# Fitting a minibinder to a bacterial SET domain

How can a small helical protein grip a surface that mixes exposed hydrophobic side chains with charged loops? It must cover the nonpolar patches while giving nearby charges and backbone groups partners that make up for displaced water. The target here is a bacterial SET domain-containing protein-lysine N-methyltransferase, and the binder has 87 residues.

Target sequence: MEGLEIKNTEQKGRGVFATRDFREGDLIETCHIIECPEQDTELIDRTFLYNYYFNWGPKRNKVAIALGYGSLYNHSYEPNGVYTKDFDKKLLIFKCLKPIKKGEEITVLYRDNPNDKTPVWFEVKK

Starting binder: QVLTREERRARQRRELLEAYARFLAALERGDEAAKREFFALLTLVPETDNLADPDNAELYELNDAIDTAGVERYFEFRRREREEAAQ

Structure prediction before any mutation:
């Protein structure tokens, strides 16, 4: 993955880190998603994937797993990244919200209910 | 007062629209106001008891539209500021 690496953190499990500088507005990653059929949603809620999926679709009646690093970005209330969902193209798009230096962790603010967050990491910010 | 589900959805719809309006107005005022209102917009998420309830679809559609437009408008504003500062 260009410009990105996965590293362990002390408190949040794994996180996505910059291996180069990113400028405000730069594309960080375009992630394809695996969209789960509506009938499988309740089953996935009972699995470990509950901690990684995104609520998906304009009606939020589906769930999705992001490919690439898309399900691994940690939450922050002061993020340096932002994402948007493209339901038609089945993409999750991450962009640089404010300058990121090489070596910094890339974080986002998850904006749906807690099911969109990677587990536990919002607790560290409190 | 305890709100019905319908009344809560109406309140949340108003809150989303008002936050977006404040953000648009802040884009006129400049950097710190625009940044403050953009982050306020990012943190405003519809609170629902049941995410899959079909009655919530209009709120999600509004929230998605606002998020998309908000991100686009904010990056456009920031790009213009950088270009103007370079002239």
């Amino acid at each position: 993955m260009e410009g990105l690496e996965i590293k362990n953190t002390e408190q949040k499990g794994r996180g996505v880190f910059a291996t180069r500088d990113f400028r405000e507005g730069d594309l960080i990653e375009t992630c394809h998603i695996i969209e789960c059929p509506e009938q499988d949603t309740e089953l996935i809620d009972r699995t470990f994937l509950y901690n990684y999926y995104f609520n998906w679709g304009p009606k939020r009646n589906k769930v999705a797993i992001a490919l690439g690093y898309g399900s691994l970005y940690n939450h922050s209330y002061e993020p340096n990244g932002v994402y948007t969902k493209d339901f038609d193209k089945k993409l999750l798009i991450f962009k640089c919200l404010k300058p990121i230096k090489k070596g910094e962790e890339i974080t986002v603010l998850y904006r749906d209910n807690p099911n969109d967050k990677t587990p536990v990491w919002f607790e560290v910010k409190k | 007062q305890v709100l019905t589900r319908e009344e809560r959805r109406a309140r949340q719809r108003r809150e989303l629209l008002e936050a977006y309006a404040r953000f648009l107005a802040a884009l006129e005022r400049g950097d710190e106001a625009a940044k403050r209102e953009f982050f306020a917009l990012l943190t405003l998420v519809p609170e629902t008891d049941n995410l899959a309830d079909p009655d919530n679809a209009e709120l999600y559609e509004l929230n998605d539209a606002i998020d998309t437009a908000g991100v686009e408008r904010y990056f456009e504003f920031r790009r213009r500021e950088r270009e103007e500062a370079a002239q």

Every structure and binding outcome here is computed, with nothing measured. Each step mutates the best design so far, called the reference, and is compared with it. Mutations always refer to the binder.

## Step 1: R82Y

Q: What does R82Y do in helix 3?

A: The variant is predicted to bind more weakly. Binder Arg82 forms a salt bridge with target Glu24, which neutral tyrosine cannot replace. That may explain the result, but the variant has no reliable pose to inspect. The reference stays.

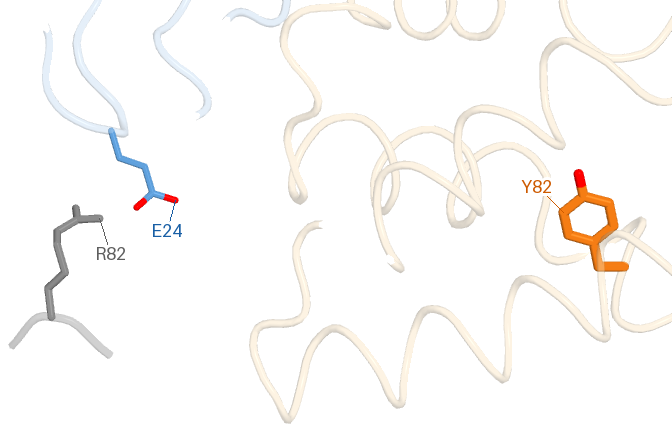
R82Y laid onto the earlier pose near target Glu24, with the old side chain gray, the new one orange and target residues blue. The close-ups each come from a single predicted structure, whose polar contacts are dashed; the discussion ignores those that don't recur across predictions.

## Step 2: V71I

Q: How does V71I, also in helix 3, fare?

A: It gives a far better predicted binder and becomes the reference. Valine rests on target Thr84, whereas isoleucine meets target Val82. The extra carbon probably reaches a more hydrophobic partner on this strand.

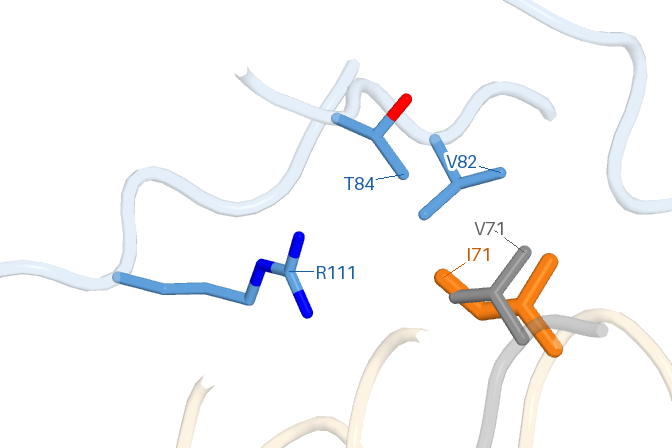
V71I with target Val82, Thr84 and Arg111.

## Step 3: R78Q

Q: What follows from R78Q in helix 3?

A: The design is predicted to bind more weakly, so arginine stays. Glutamine still touches target Glu24 and adds a hydrogen bond to the backbone of target Leu97, but loses the salt bridge to Glu24. Positive charge seems useful here.

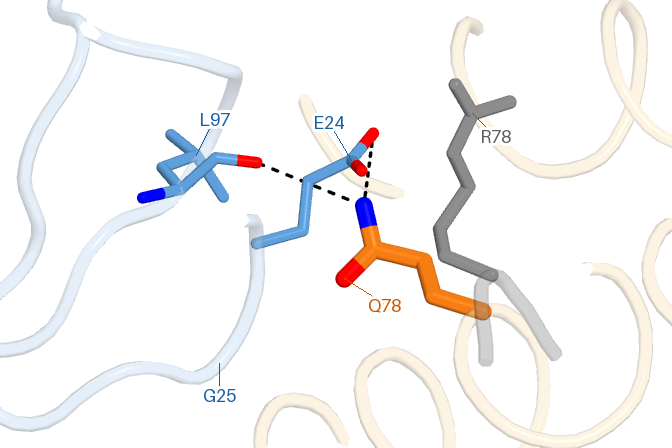
R78Q with target Glu24, Gly25 and Leu97.

## Step 4: V45I and I71V

Q: What happens when the loop mutation V45I joins I71V?

A: The pair makes a much poorer predicted binder and is dropped. The pose shifts, position 45 loses contact with target Arg111, and position 71 returns from target Val82 to Thr84. Undoing step 2 could account for the loss, leaving the effect of V45I unclear.

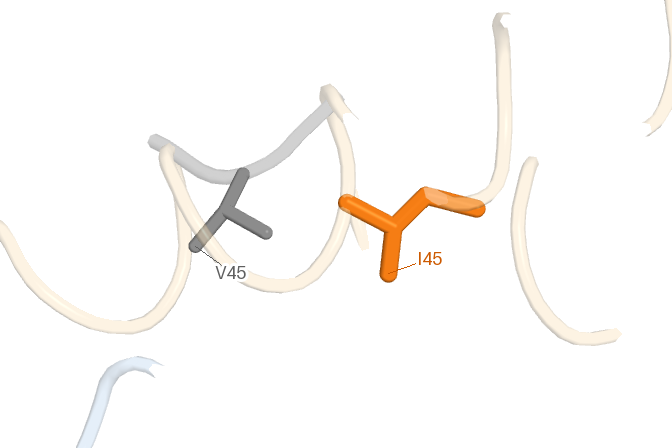
V45I, with the old binder laid onto the new pose and no target residue close enough to draw.

## Step 5: F75I

Q: How does helix 3 respond to F75I?

A: The variant is predicted to bind far more weakly and is set aside. Phenylalanine lies against target Gly25, Lys95 and Leu97, while isoleucine finds no lasting contact. The binder moves, and its Arg78 loses the salt bridge to target Glu24. In this design, the ring appears to steady the pose.

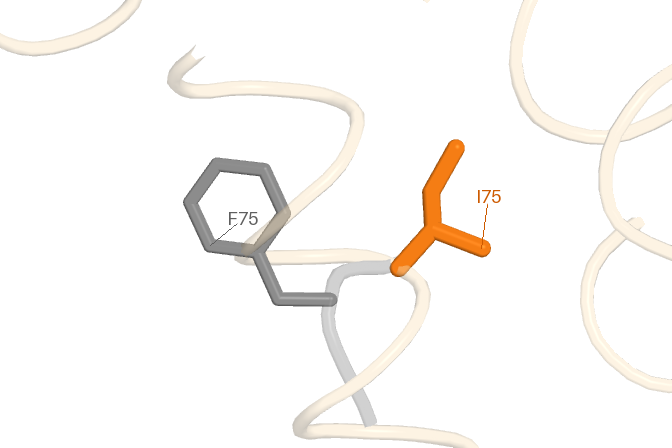
F75I, with the old binder laid onto the new pose and no target residue near enough to show.

## Step 6: F38L

Q: What is the effect of F38L in helix 2?

A: The result is a much poorer predicted binder, so phenylalanine stays. Its ring sits against target Leu97, which the smaller leucine only grazes. Hydrophobicity without enough reach appears insufficient.

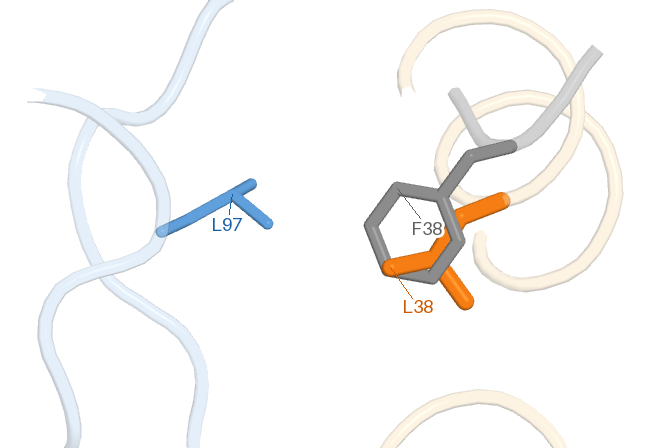
F38L with target Leu97.

## Step 7: F38A and F75M

Q: How do F38A and F75M behave together?

A: They are predicted to bind much more weakly, and neither is kept. Both original rings contact target Leu97, so removing them plausibly uncovers that patch. The variant's placement is uncertain, and the two effects cannot be separated.

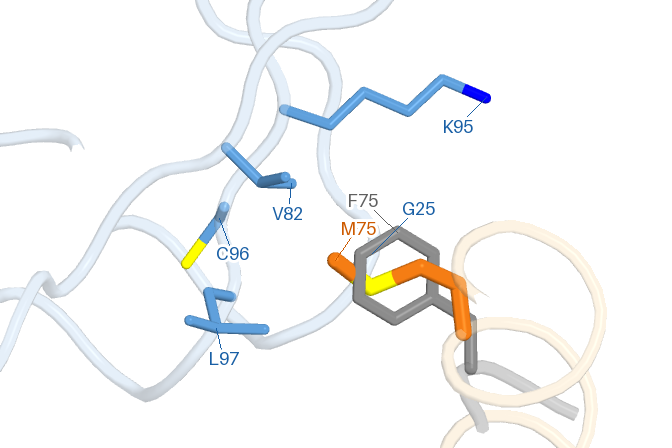
F75M with target Gly25, Val82, Lys95, Cys96 and Leu97.

## Step 8: A52N and R82G

Q: What about A52N in the loop, with R82G?

A: This is a far poorer predicted binder, and the reference stands. Alanine's contact with target Asn61 fades with asparagine, while glycine gives up the salt bridge to target Glu24 and may loosen helix 3. Either mutation could be responsible.

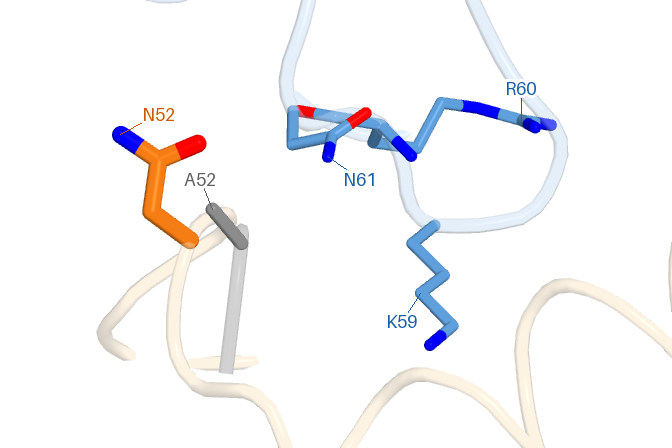
A52N with target Lys59, Arg60 and Asn61.

## Step 9: E47R and Y60F

Q: What do E47R in the loop and Y60F in helix 3 do?

A: Together they are predicted to bind more tightly, and both enter the reference. Glutamate has no stable partner, but arginine hydrogen-bonds to the backbone of target Asn113, Asn115 and Asp116. Phenylalanine keeps tyrosine's contacts with target Lys59 and Arg60 and adds Pro114.

Binder Thr48 also pairs backbone to backbone with target Pro114 and Asp116, and binder Arg8 forms a salt bridge with that aspartate. This network probably anchors the target loop, though the step cannot divide the credit between the mutations.

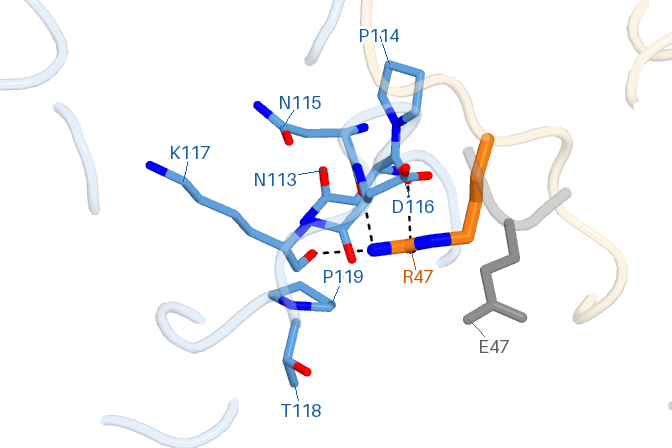
E47R with the target segment from Asn113 to Pro119.

## Step 10: N56G

Q: Does N56G in helix 3 matter?

A: It yields a much poorer predicted binder and is discarded. Neither residue makes steady contact with the target, yet binder Arg8 and Arg47 lose bonds to the target loop. Glycine's flexibility may disturb the binder's shape, an indirect effect that contacts alone cannot establish.

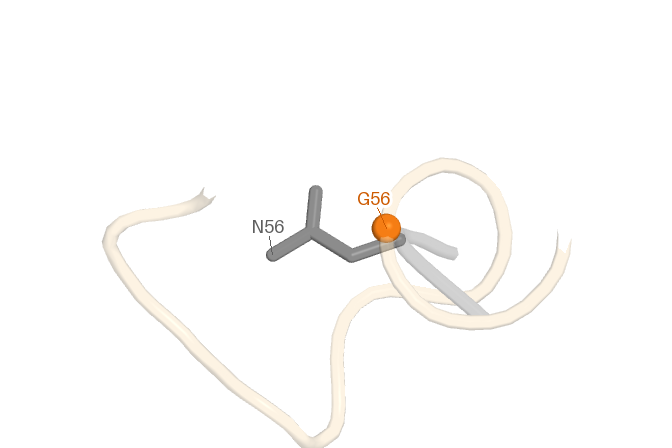
N56G, with the old binder laid onto the new pose and no target residue within drawing range.

## Step 11: D67K

Q: What comes of the charge reversal D67K in helix 3?

A: The design is predicted to bind far more weakly, so aspartate remains. Its salt bridge with target Arg111 gives way to a contact between two positive side chains, and binder Asp64 loses its bridge to target Arg60. This basic patch likely prefers acidic partners.

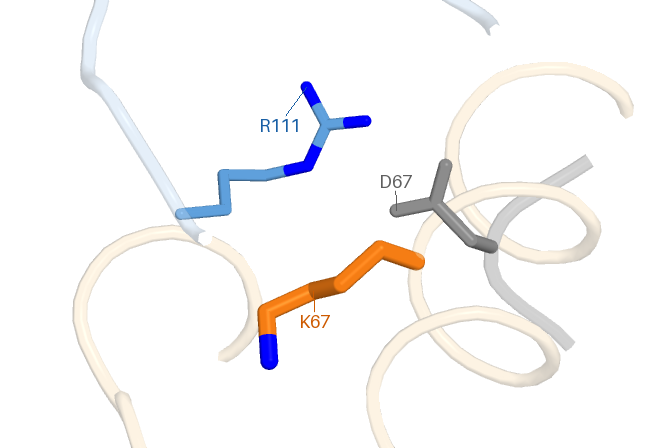
D67K with target Arg111.

## Step 12: F60Y and R78Q

Q: How does F60Y fare alongside R78Q?

A: The combination is a far poorer predicted binder and is not kept. Tyrosine retains target Arg60 but loses Lys59 and Pro114, while glutamine loses the salt bridge to target Glu24. Binder Arg8 and Arg47 also shed bonds to the target loop. Both mutations may contribute.

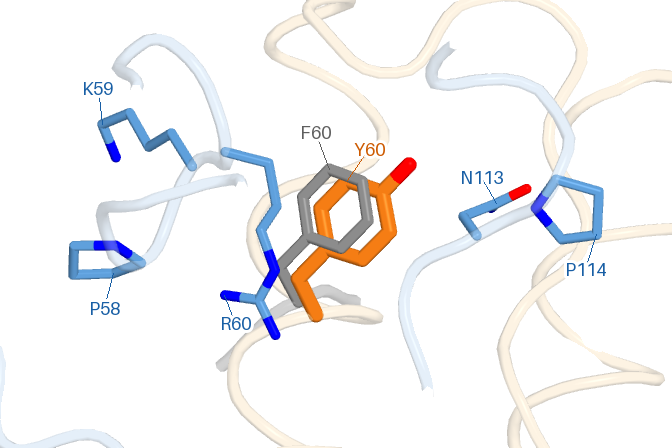
F60Y with target Pro58, Lys59, Arg60, Asn113 and Pro114.

## Step 13: R78Q

Q: What does R78Q do alone in this reference?

A: It is predicted to bind more weakly and is again dropped. Contact with target Glu24 survives without the salt bridge. The penalty is smaller than in step 12, suggesting that tyrosine's hydroxyl at binder position 60 carries its own cost.

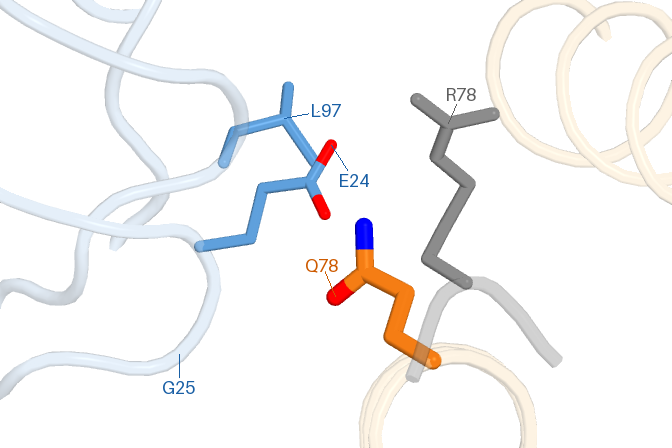
R78Q beside target Glu24, Gly25 and Leu97.

## Step 14: F60M

Q: What changes with F60M?

A: Methionine makes a poorer predicted binder, so phenylalanine stays. Like tyrosine, it keeps target Arg60 but loses Lys59 and Pro114, and binder Arg8 and Arg47 lose loop bonds. A rigid, nonpolar ring may best span these two target loops.

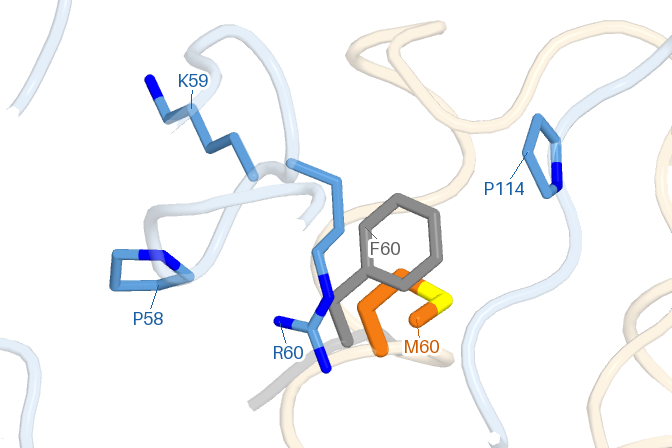
F60M with target Pro58, Lys59, Arg60 and Pro114.

## Step 15: D67K and F75I

Q: What happens when D67K and F75I are combined?

A: The variant is predicted to bind more weakly, and the reference holds. Lysine loses touch with target Arg111, and isoleucine keeps only target Gly25 among the ring's partners. Still, the loss is milder than with D67K alone, hinting that F75I compensates in part.

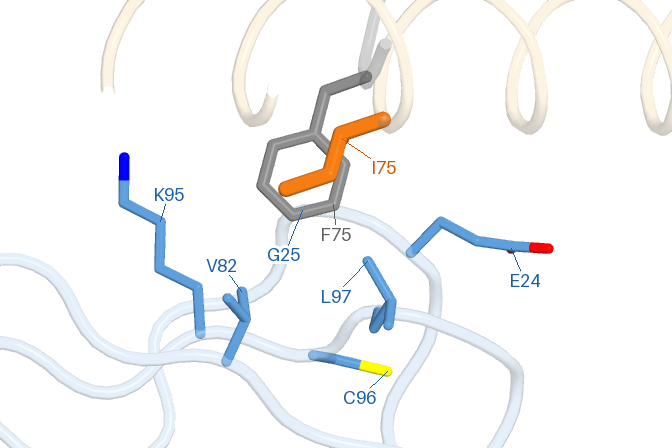
F75I in the double mutant, with target Glu24, Gly25, Val82, Lys95, Cys96 and Leu97.

## Step 16: F75I

Q: And F75I alone in this reference?

A: It is predicted to bind more tightly and is kept. Isoleucine gives up target Val82, Lys95, Cys96 and Leu97, touching Glu24 and Gly25. Binder Arg79 gains a hydrogen bond to the backbone of target Glu24, while binder Arg78 loses its salt bridge there.

These contacts do not fully explain the gain. The contrast with step 5 suggests that the step 9 mutations hold the binder in place, letting helix 3 settle around a smaller side chain.

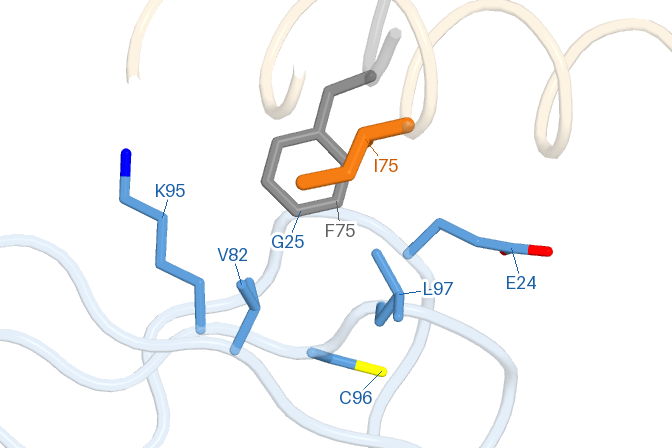
F75I with target Glu24, Gly25, Val82, Lys95, Cys96 and Leu97.

## What this target wants

The best design carries E47R, Y60F, V71I and F75I. It is a far better predicted binder than the start, with a confidently modelled interface.

Final binder: QVLTREERRARQRRELLEAYARFLAALERGDEAAKREFFALLTLVPRTDNLADPDNAELFELNDAIDTAGIERYIEFRRREREEAAQ

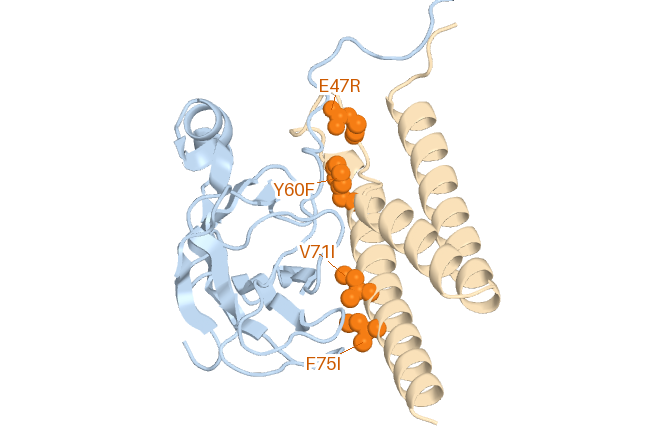
The final complex, with the target pale blue, the binder pale orange and side chains that differ from the start as orange spheres.

The predictions favor hydrophobic cover from binder Phe38 on target Leu97 and binder Ile71 on target Val82. At the target loop around Pro114, they favor binder Arg47 and Phe60 together, supported by binder Arg8 and the Thr48 backbone. Binder Asp64 and Asp67 complement target Arg60 and Arg111, while binder arginines at 78 and 82 suit the surroundings of target Glu24.

The predictions disfavor a smaller side chain at binder position 38, glycine at 56, tyrosine or methionine at 60, lysine at 67, and the neutral replacements tried at 78 and 82. Position 75 depends on context: phenylalanine is favored without Arg47 and Phe60, and isoleucine once they are in place.